Interviewer: The target is LYR motif-containing protein 2 from Mollusca: MSRRLPKNVMTLERFMLRAEVLKLYKQMLRLVRKIPDQNQRQQLQNFIRQDFELNKSIEDEQAIRMNLMRGKNSMKELERTVNLAQ

The starting design is a 92-residue minibinder: SDEEDAYFDAAEDGLEDFYKNYKGSKEIKKTVKKIIKIVKKARKAKKKEKKKLLAEAMQLIDDLLVEMPDGDVFAIMLFNILEILLEIDPMQ

Predicted complex (target, then binder):
Amino acid sequence: MSRRLPKNVMTLERFMLRAEVLKLYKQMLRLVRKIPDQNQRQQLQNFIRQDFELNKSIEDEQAIRMNLMRGKNSMKELERTVNLAQ
Amino acid sequence: SDEEDAYFDAAEDGLEDFYKNYKGSKEIKKTVKKIIKIVKKARKAKKKEKKKLLAEAMQLIDDLLVEMPDGDVFAIMLFNILEILLEIDPMQ
């Protein structure tokens, strides 16, 4: 039987999920840095910031996990794009 | 505006807390000091120069995040500050 955690304990779980989001964000930044064209790099970097919902507070743990799955799929697409541009 | 000033307050407070409490790399701490100066300048700048300065600050944050360890509390602080700066200029 699990009890719903207090809000400050949810902050710890939120922190750990936030760290996973940051890890994926950093992986995507590293991929974008392989792109030689500065304008294309800037456009993709802006897209990545918006795609990772940096401006939104996500309070639902399931919504955060769904966004992580979207981000991982986006990273695969980005990796394919970067590899084709080489 | 009062909302914009609140976002700048939050960003500057967060960056200054980082600078005060961070005990790691001198290079990271030095870069954070540079970011603080840019954000303070952006606060006073007009729309066009403000966007340029905010873009510079956010690029420096990205540079730091790439170099910092995953799961670092201070990296999370910078990620949160990046989010605040994006709220000031959402159409960067």

How does it sit?

Designer: Its third and fourth helices lie against a helical face of the target. Binder Leu65, Ile76 and Phe79 cover a hydrophobic patch that includes target Phe15, Leu22 and Tyr25, while binder Asp62, Asp63, Asp70 and Glu83 pair with target Arg49, Arg33, Lys26 and Arg18, respectively. All structures and outcomes here are computed and would need testing by experiment.

Interviewer: What happens with Leu65Thr, Leu82Tyr and Leu86Phe in the binder?

Designer: The mutant scores far below the start, with no reliable placement. Leu65 touched target Leu22, Leu82 met Tyr25, and Leu86 met Arg49 and Leu54. Threonine may cover too little, or the rings may crowd the interface.

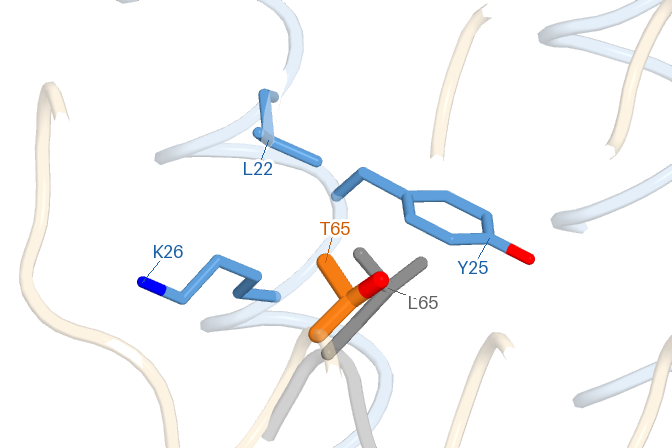
Leu65Thr beside target Leu22, Tyr25 and Lys26, with the old side chain gray, the new one orange and target residues blue. Dashes in these pictures mark polar contacts in a single prediction; the text follows the consensus of the predictions, so the two can differ.

Interviewer: And Asp62Tyr, Ile76Arg, Phe79Leu and Leu82Phe?

Designer: The calculation strongly disfavors them and leaves the pose uncertain. Tyrosine cannot replace Asp62's salt bridge to target Arg49, and Arg76 would bring positive charge near target Arg18. Either could hurt, as could reshaping the contacts around target Tyr25.

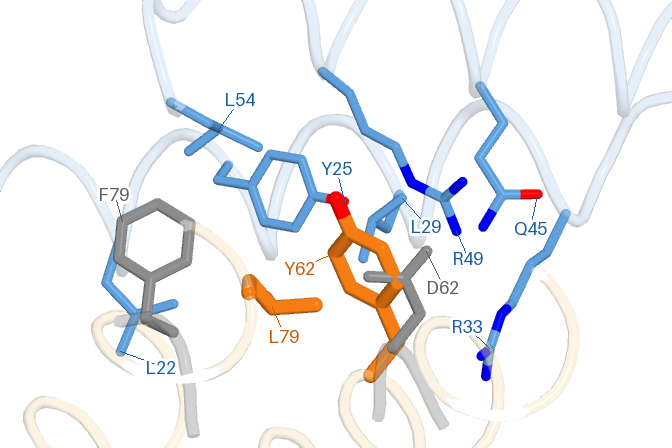
Asp62Tyr and Phe79Leu laid onto the earlier pose, near target Leu22, Tyr25 and Arg49.

Interviewer: What about Phe79Glu alone?

Designer: It scores far below the start, with no dependable binding arrangement. The ring lay against target Arg18, Val21, Leu22, Tyr25 and Leu54. Burying a carboxylate in this largely nonpolar site probably costs too much, even with an arginine nearby.

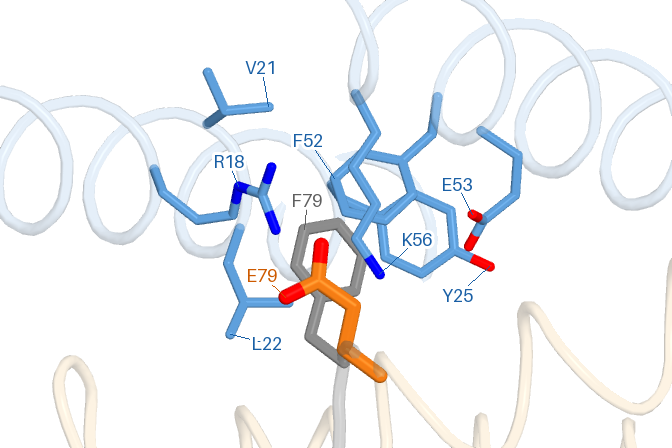
Phe79Glu among target Arg18, Val21, Leu22 and Tyr25.

Interviewer: How do Gln59Asn, Asp70Asn and Glu83Leu fare?

Designer: The modelled interface deteriorates sharply, and its geometry becomes unclear. Gln59 hydrogen-bonded to target Gln45, while the acids paired with target Lys26 and Arg18. Removing those charges is a plausible cause, though no change is isolated.

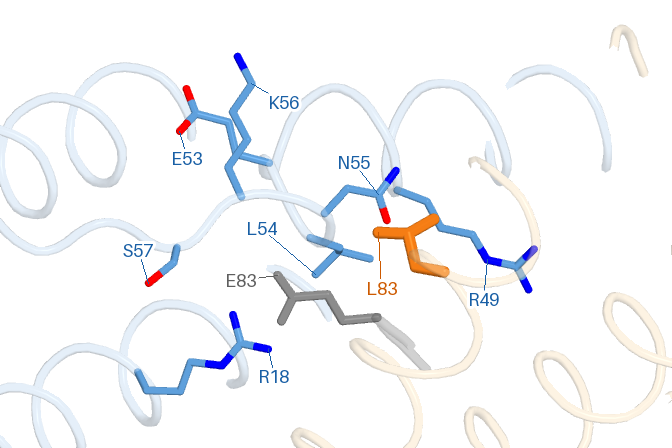
Glu83Leu laid onto the earlier pose, near target Arg18, Leu54 and Lys56.

Interviewer: What of Val66Leu, Ile76Val and Glu87Arg?

Designer: This mutant scores above the start and becomes the running best. The longer Leu66 rests against target Lys26 and Arg30 as well as Leu29 and Arg33. Val76 keeps target Phe15 and Ala19 but gives up Arg18 and Leu22. Position 87 trades a contact with target Asn55 for a salt bridge to Glu53. The added packing and charge pairing may together outweigh what valine loses.

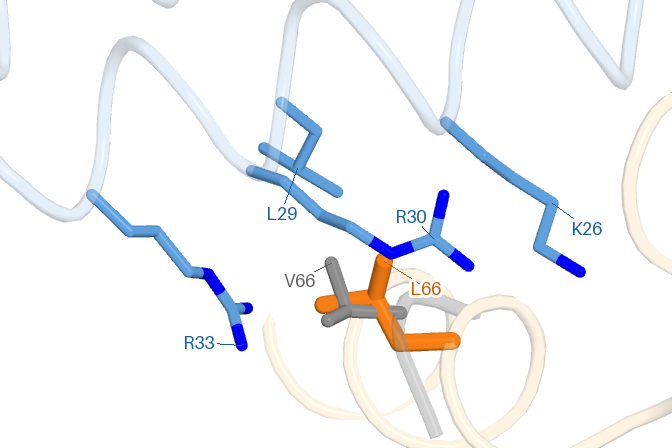
Val66Leu beside target Lys26, Leu29, Arg30 and Arg33.

Interviewer: On that design, what do Asp63Glu, Leu65Pro, Leu66Pro and Glu83Arg do?

Designer: They are heavily disfavored by the calculation, which cannot place the binder with confidence. Adjacent prolines probably disrupt the third helix, where the leucines met target Leu22 and Leu29. Arg83 also reverses a charge that complemented target Arg18.

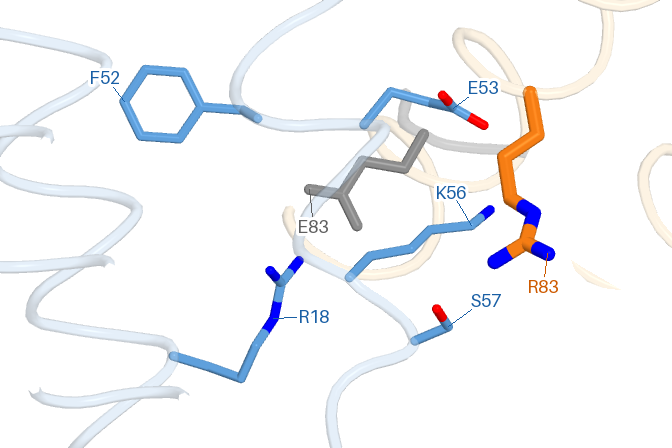
Glu83Arg laid onto the earlier pose, near target Arg18, Glu53 and Lys56.

Interviewer: And Gln59Arg, Asp70Leu, Val76Met and Phe79Ile?

Designer: The mutant scores far below the running best, without a trustworthy pose. Leu70 cannot form the salt bridge to target Lys26, and branched isoleucine may fit poorly where the flat ring met target Val21, Leu22 and Tyr25. The other changes could also contribute.

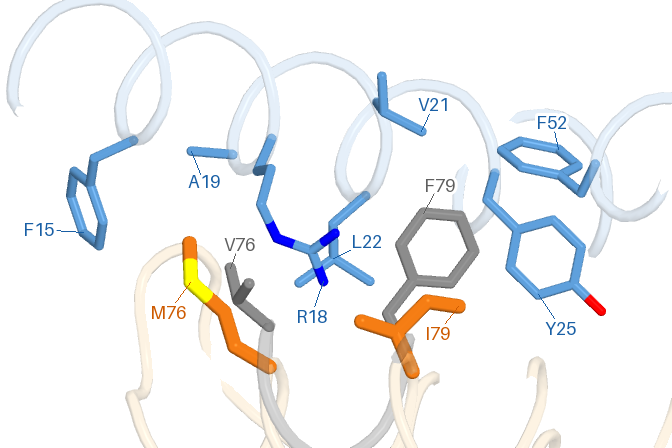
Phe79Ile and Val76Met near target Phe15, Ala19, Leu22 and Tyr25.

Interviewer: How about Ala55Asn, Gln59Asn, Asn80Glu and Leu86Thr?

Designer: The modelled interface improves, and all four carry forward. Ala55 had no lasting contact, but binder Asn55 hydrogen-bonds to target Gln42 and Arg49, as does Asn59, which leaves Gln45. Glu80 replaces a hydrogen bond to target Arg18 with salt bridges to Arg18 and Lys56. Thr86 keeps target Arg49 and Glu53 and adds Gln50, while binder Met58 settles against Arg49. This polar surface seems to suit polar partners. Gln59Asn also appeared in a disfavored mutant, so a group's result need not apply to each member.

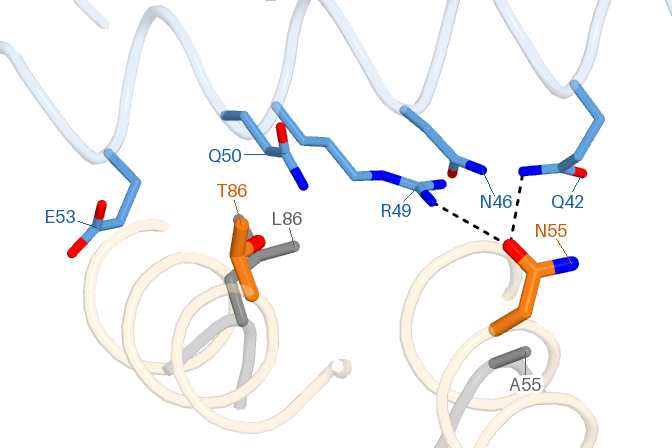
Leu86Thr and Ala55Asn with target Gln42, Arg49, Gln50 and Glu53.

Interviewer: What follows from Val73Phe, Val76Tyr, Glu83Ile and Ile84Leu?

Designer: The mutant scores below the running best. Both valines touched target Phe15, but Phe73 finds no stable partner and Tyr76 meets Arg18 instead. Ile83 keeps some packing but loses the salt bridges to target Arg18 and Lys56, and position 84 stays out of contact. Binder Phe79 and Glu80 also lose Arg18, suggesting a disturbed network around that arginine.

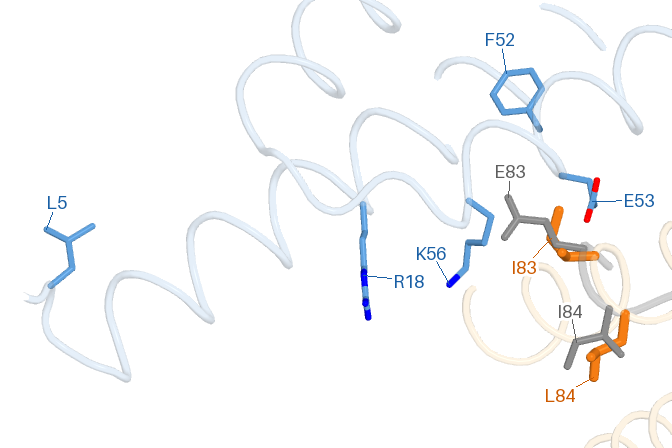
Glu83Ile and Ile84Leu with target Arg18, Phe52, Glu53 and Lys56.

Interviewer: And Asn55Ser, Asp62Ile and Phe79Ile?

Designer: The calculation disfavors them by a wide margin, and no convincing pose emerges. Ile62 cannot reproduce aspartate's polar bonds to target Tyr25, Gln45 and Arg49, serine may be too short to reach Gln42, and the binder again lacks its ring at 79.

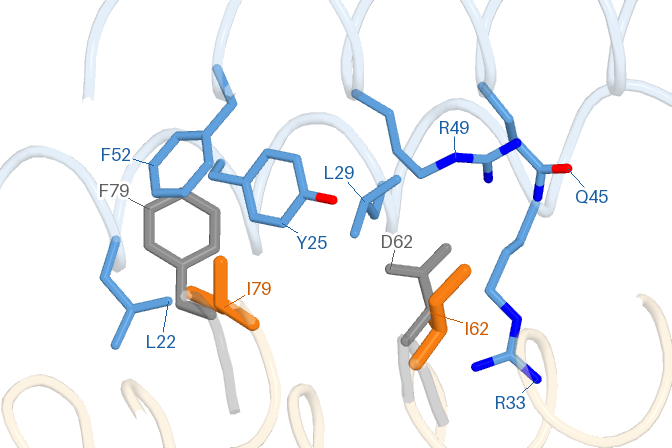
Phe79Ile and Asp62Ile near target Leu22, Tyr25, Gln45 and Arg49.

Interviewer: What about Asn55Lys, Met58Ile, Leu66Val and Glu80Phe?

Designer: The modelled interface deteriorates greatly. Lys55 loses the hydrogen bonds to target Gln42 and Arg49, although binder Ile58 still touches Arg49. The Val66 side chain reaches only target Leu29, and Phe80 exchanges salt bridges for a contact with target Ile58. Binder Asp62 and Thr86 lose contacts too, so the damage is probably cumulative.

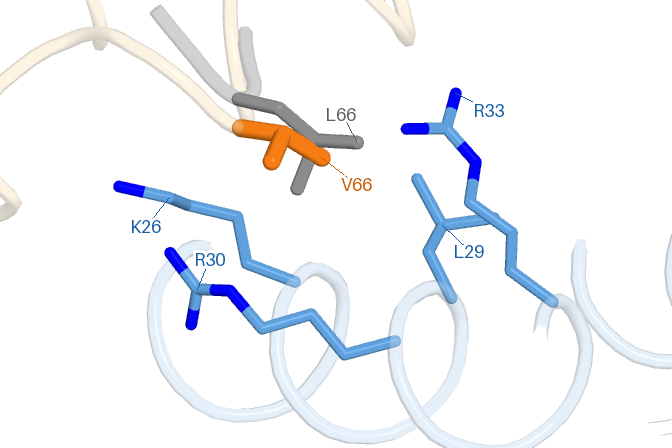
Leu66Val beside target Lys26, Leu29, Arg30 and Arg33.

Interviewer: How does Pro90Met fare?

Designer: It is favored by the calculation and joins the running best. Proline made no persistent contact, whereas methionine lies against target Gln50 and Leu54. Its long, flexible side chain appears to extend the interface, and removing proline may also help the end of the helix.

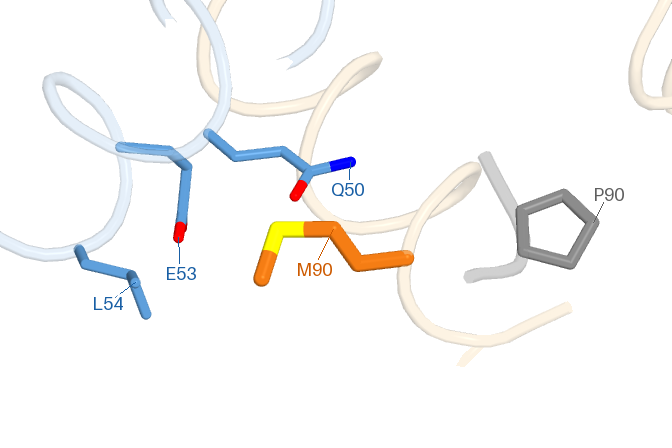
Pro90Met near target Gln50, Glu53 and Leu54.

Interviewer: And Met58Lys, Asn59Gly and Phe79Tyr?

Designer: That mutant scores below the running best. Lys58 still touches target Arg49 but puts like charges together, and glycine forfeits the hydrogen bonds to target Gln42 and Arg49. Tyr79 retains target Val21, Leu22 and Tyr25 but loses Arg18. Binder Asn55 also lets go of Arg49, so the hydroxyl cannot be singled out.

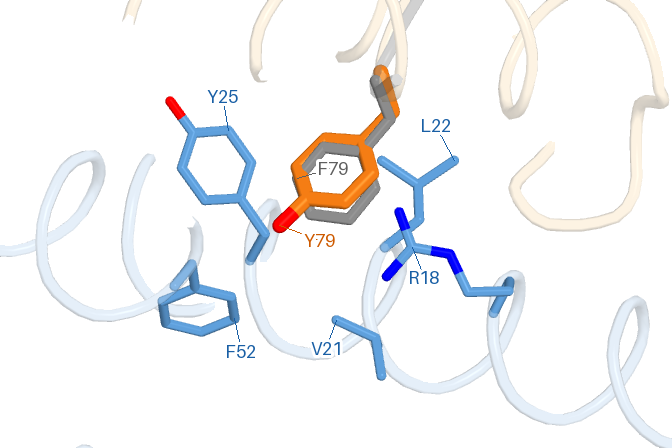
Phe79Tyr among target Arg18, Val21, Leu22 and Tyr25.

Interviewer: What do Ala6Ile, Asp62Gly and Arg87Leu give?

Designer: The modelled interface deteriorates. Position 6 has no regular target contact either way. Gly62 merely grazes target Leu29, giving up the bonds to Tyr25, Gln45 and Arg49, and Leu87 touches target Glu53 without the salt bridge. Binder Asn55 loses its hydrogen bonds too, making lost polar contacts the likely explanation.

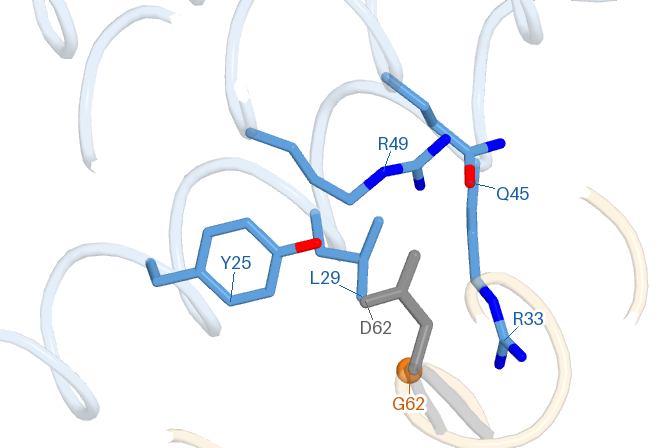
Asp62Gly near target Tyr25, Leu29, Gln45 and Arg49.

Interviewer: What happens with Asp13Asn, Asp70Lys, Asp72Ser and Phe79Leu?

Designer: The mutant scores far below the running best. Position 13 remains off the interface, and 72 loses a faint contact with target Phe15. Lys70 leaves target Lys23 and Lys26 and only brushes Asn46 and Gln50, while Leu79 leaves the hydrophobic patch and skims target Arg49. The binder appears to shift, perhaps through charge repulsion and loss of the ring.

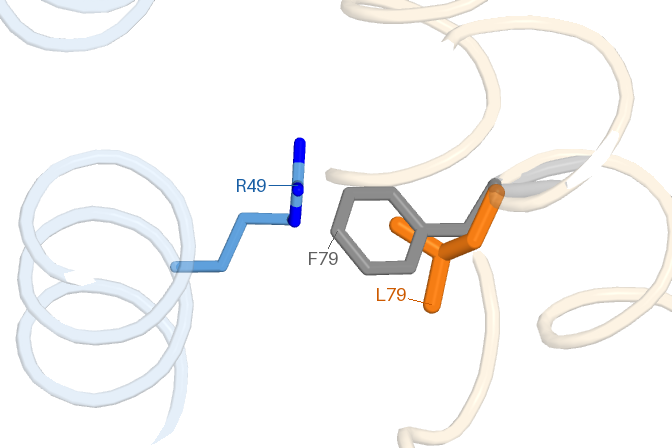
Phe79Leu near target Arg49, with the old binder laid onto the new pose.

Interviewer: And Glu83Asp?

Designer: It scores about level with the running best, so Glu83 stays. Aspartate preserves the salt bridge to target Arg18 and the contacts with Glu53 and Lys56, suggesting that charge matters more here than length.

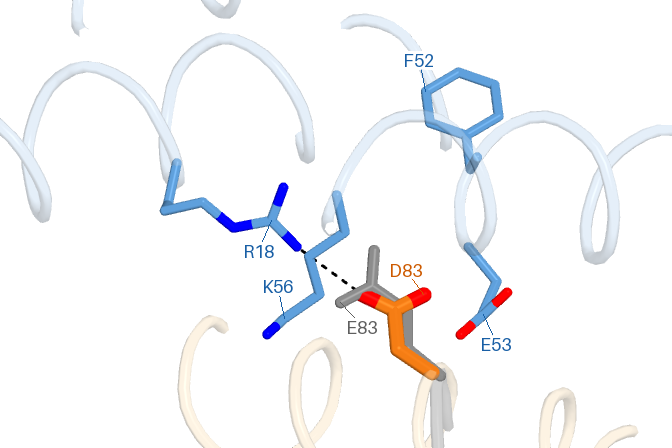
Glu83Asp beside target Arg18, Glu53 and Lys56.

Interviewer: Which design is best overall?

Designer: The one carrying Ala55Asn, Gln59Asn, Val66Leu, Ile76Val, Asn80Glu, Leu86Thr, Glu87Arg and Pro90Met. It scores far above the start, with a confidently predicted interface. Its sequence is: SDEEDAYFDAAEDGLEDFYKNYKGSKEIKKTVKKIIKIVKKARKAKKKEKKKLLNEAMNLIDDLLLEMPDGDVFAVMLFEILEILTRIDMMQ

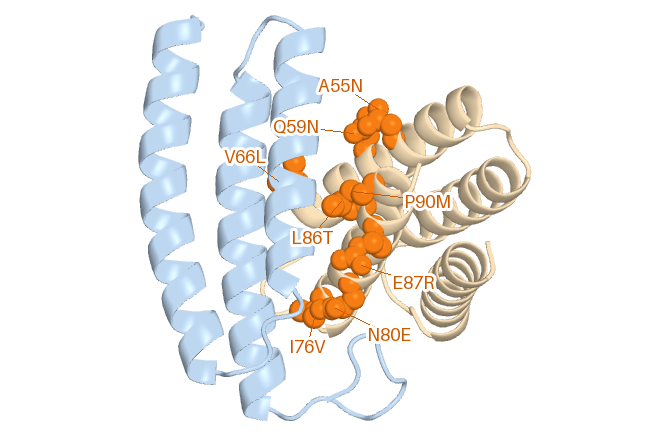
The final complex, with the target pale blue, the binder pale orange and side chains that differ from the start as orange spheres.

Interviewer: So what does this target want from a binder?

Designer: The predictions favor a hydrophobic center surrounded by matched charges. Binder Phe79 sits against target Val21, Leu22 and Tyr25, with leucines at 65, 66 and 82 nearby, valines at 73 and 76 on target Phe15, and Met90 reaching target Leu54.

They favor acids at binder 62, 70, 80 and 83, facing target Arg49, Lys26, Arg18 and Lys56, with either acid serving at 83. Arg87 complements target Glu53, and asparagines at 55 and 59 hydrogen-bond to target Gln42 and Arg49. Only positions 79, 83 and 90 have evidence from single changes, so the other preferences are less certain.

The predictions argue against charge at 79, prolines within the third helix, stripping the interface acids, and placing positive side chains beside the target's lysines and arginines.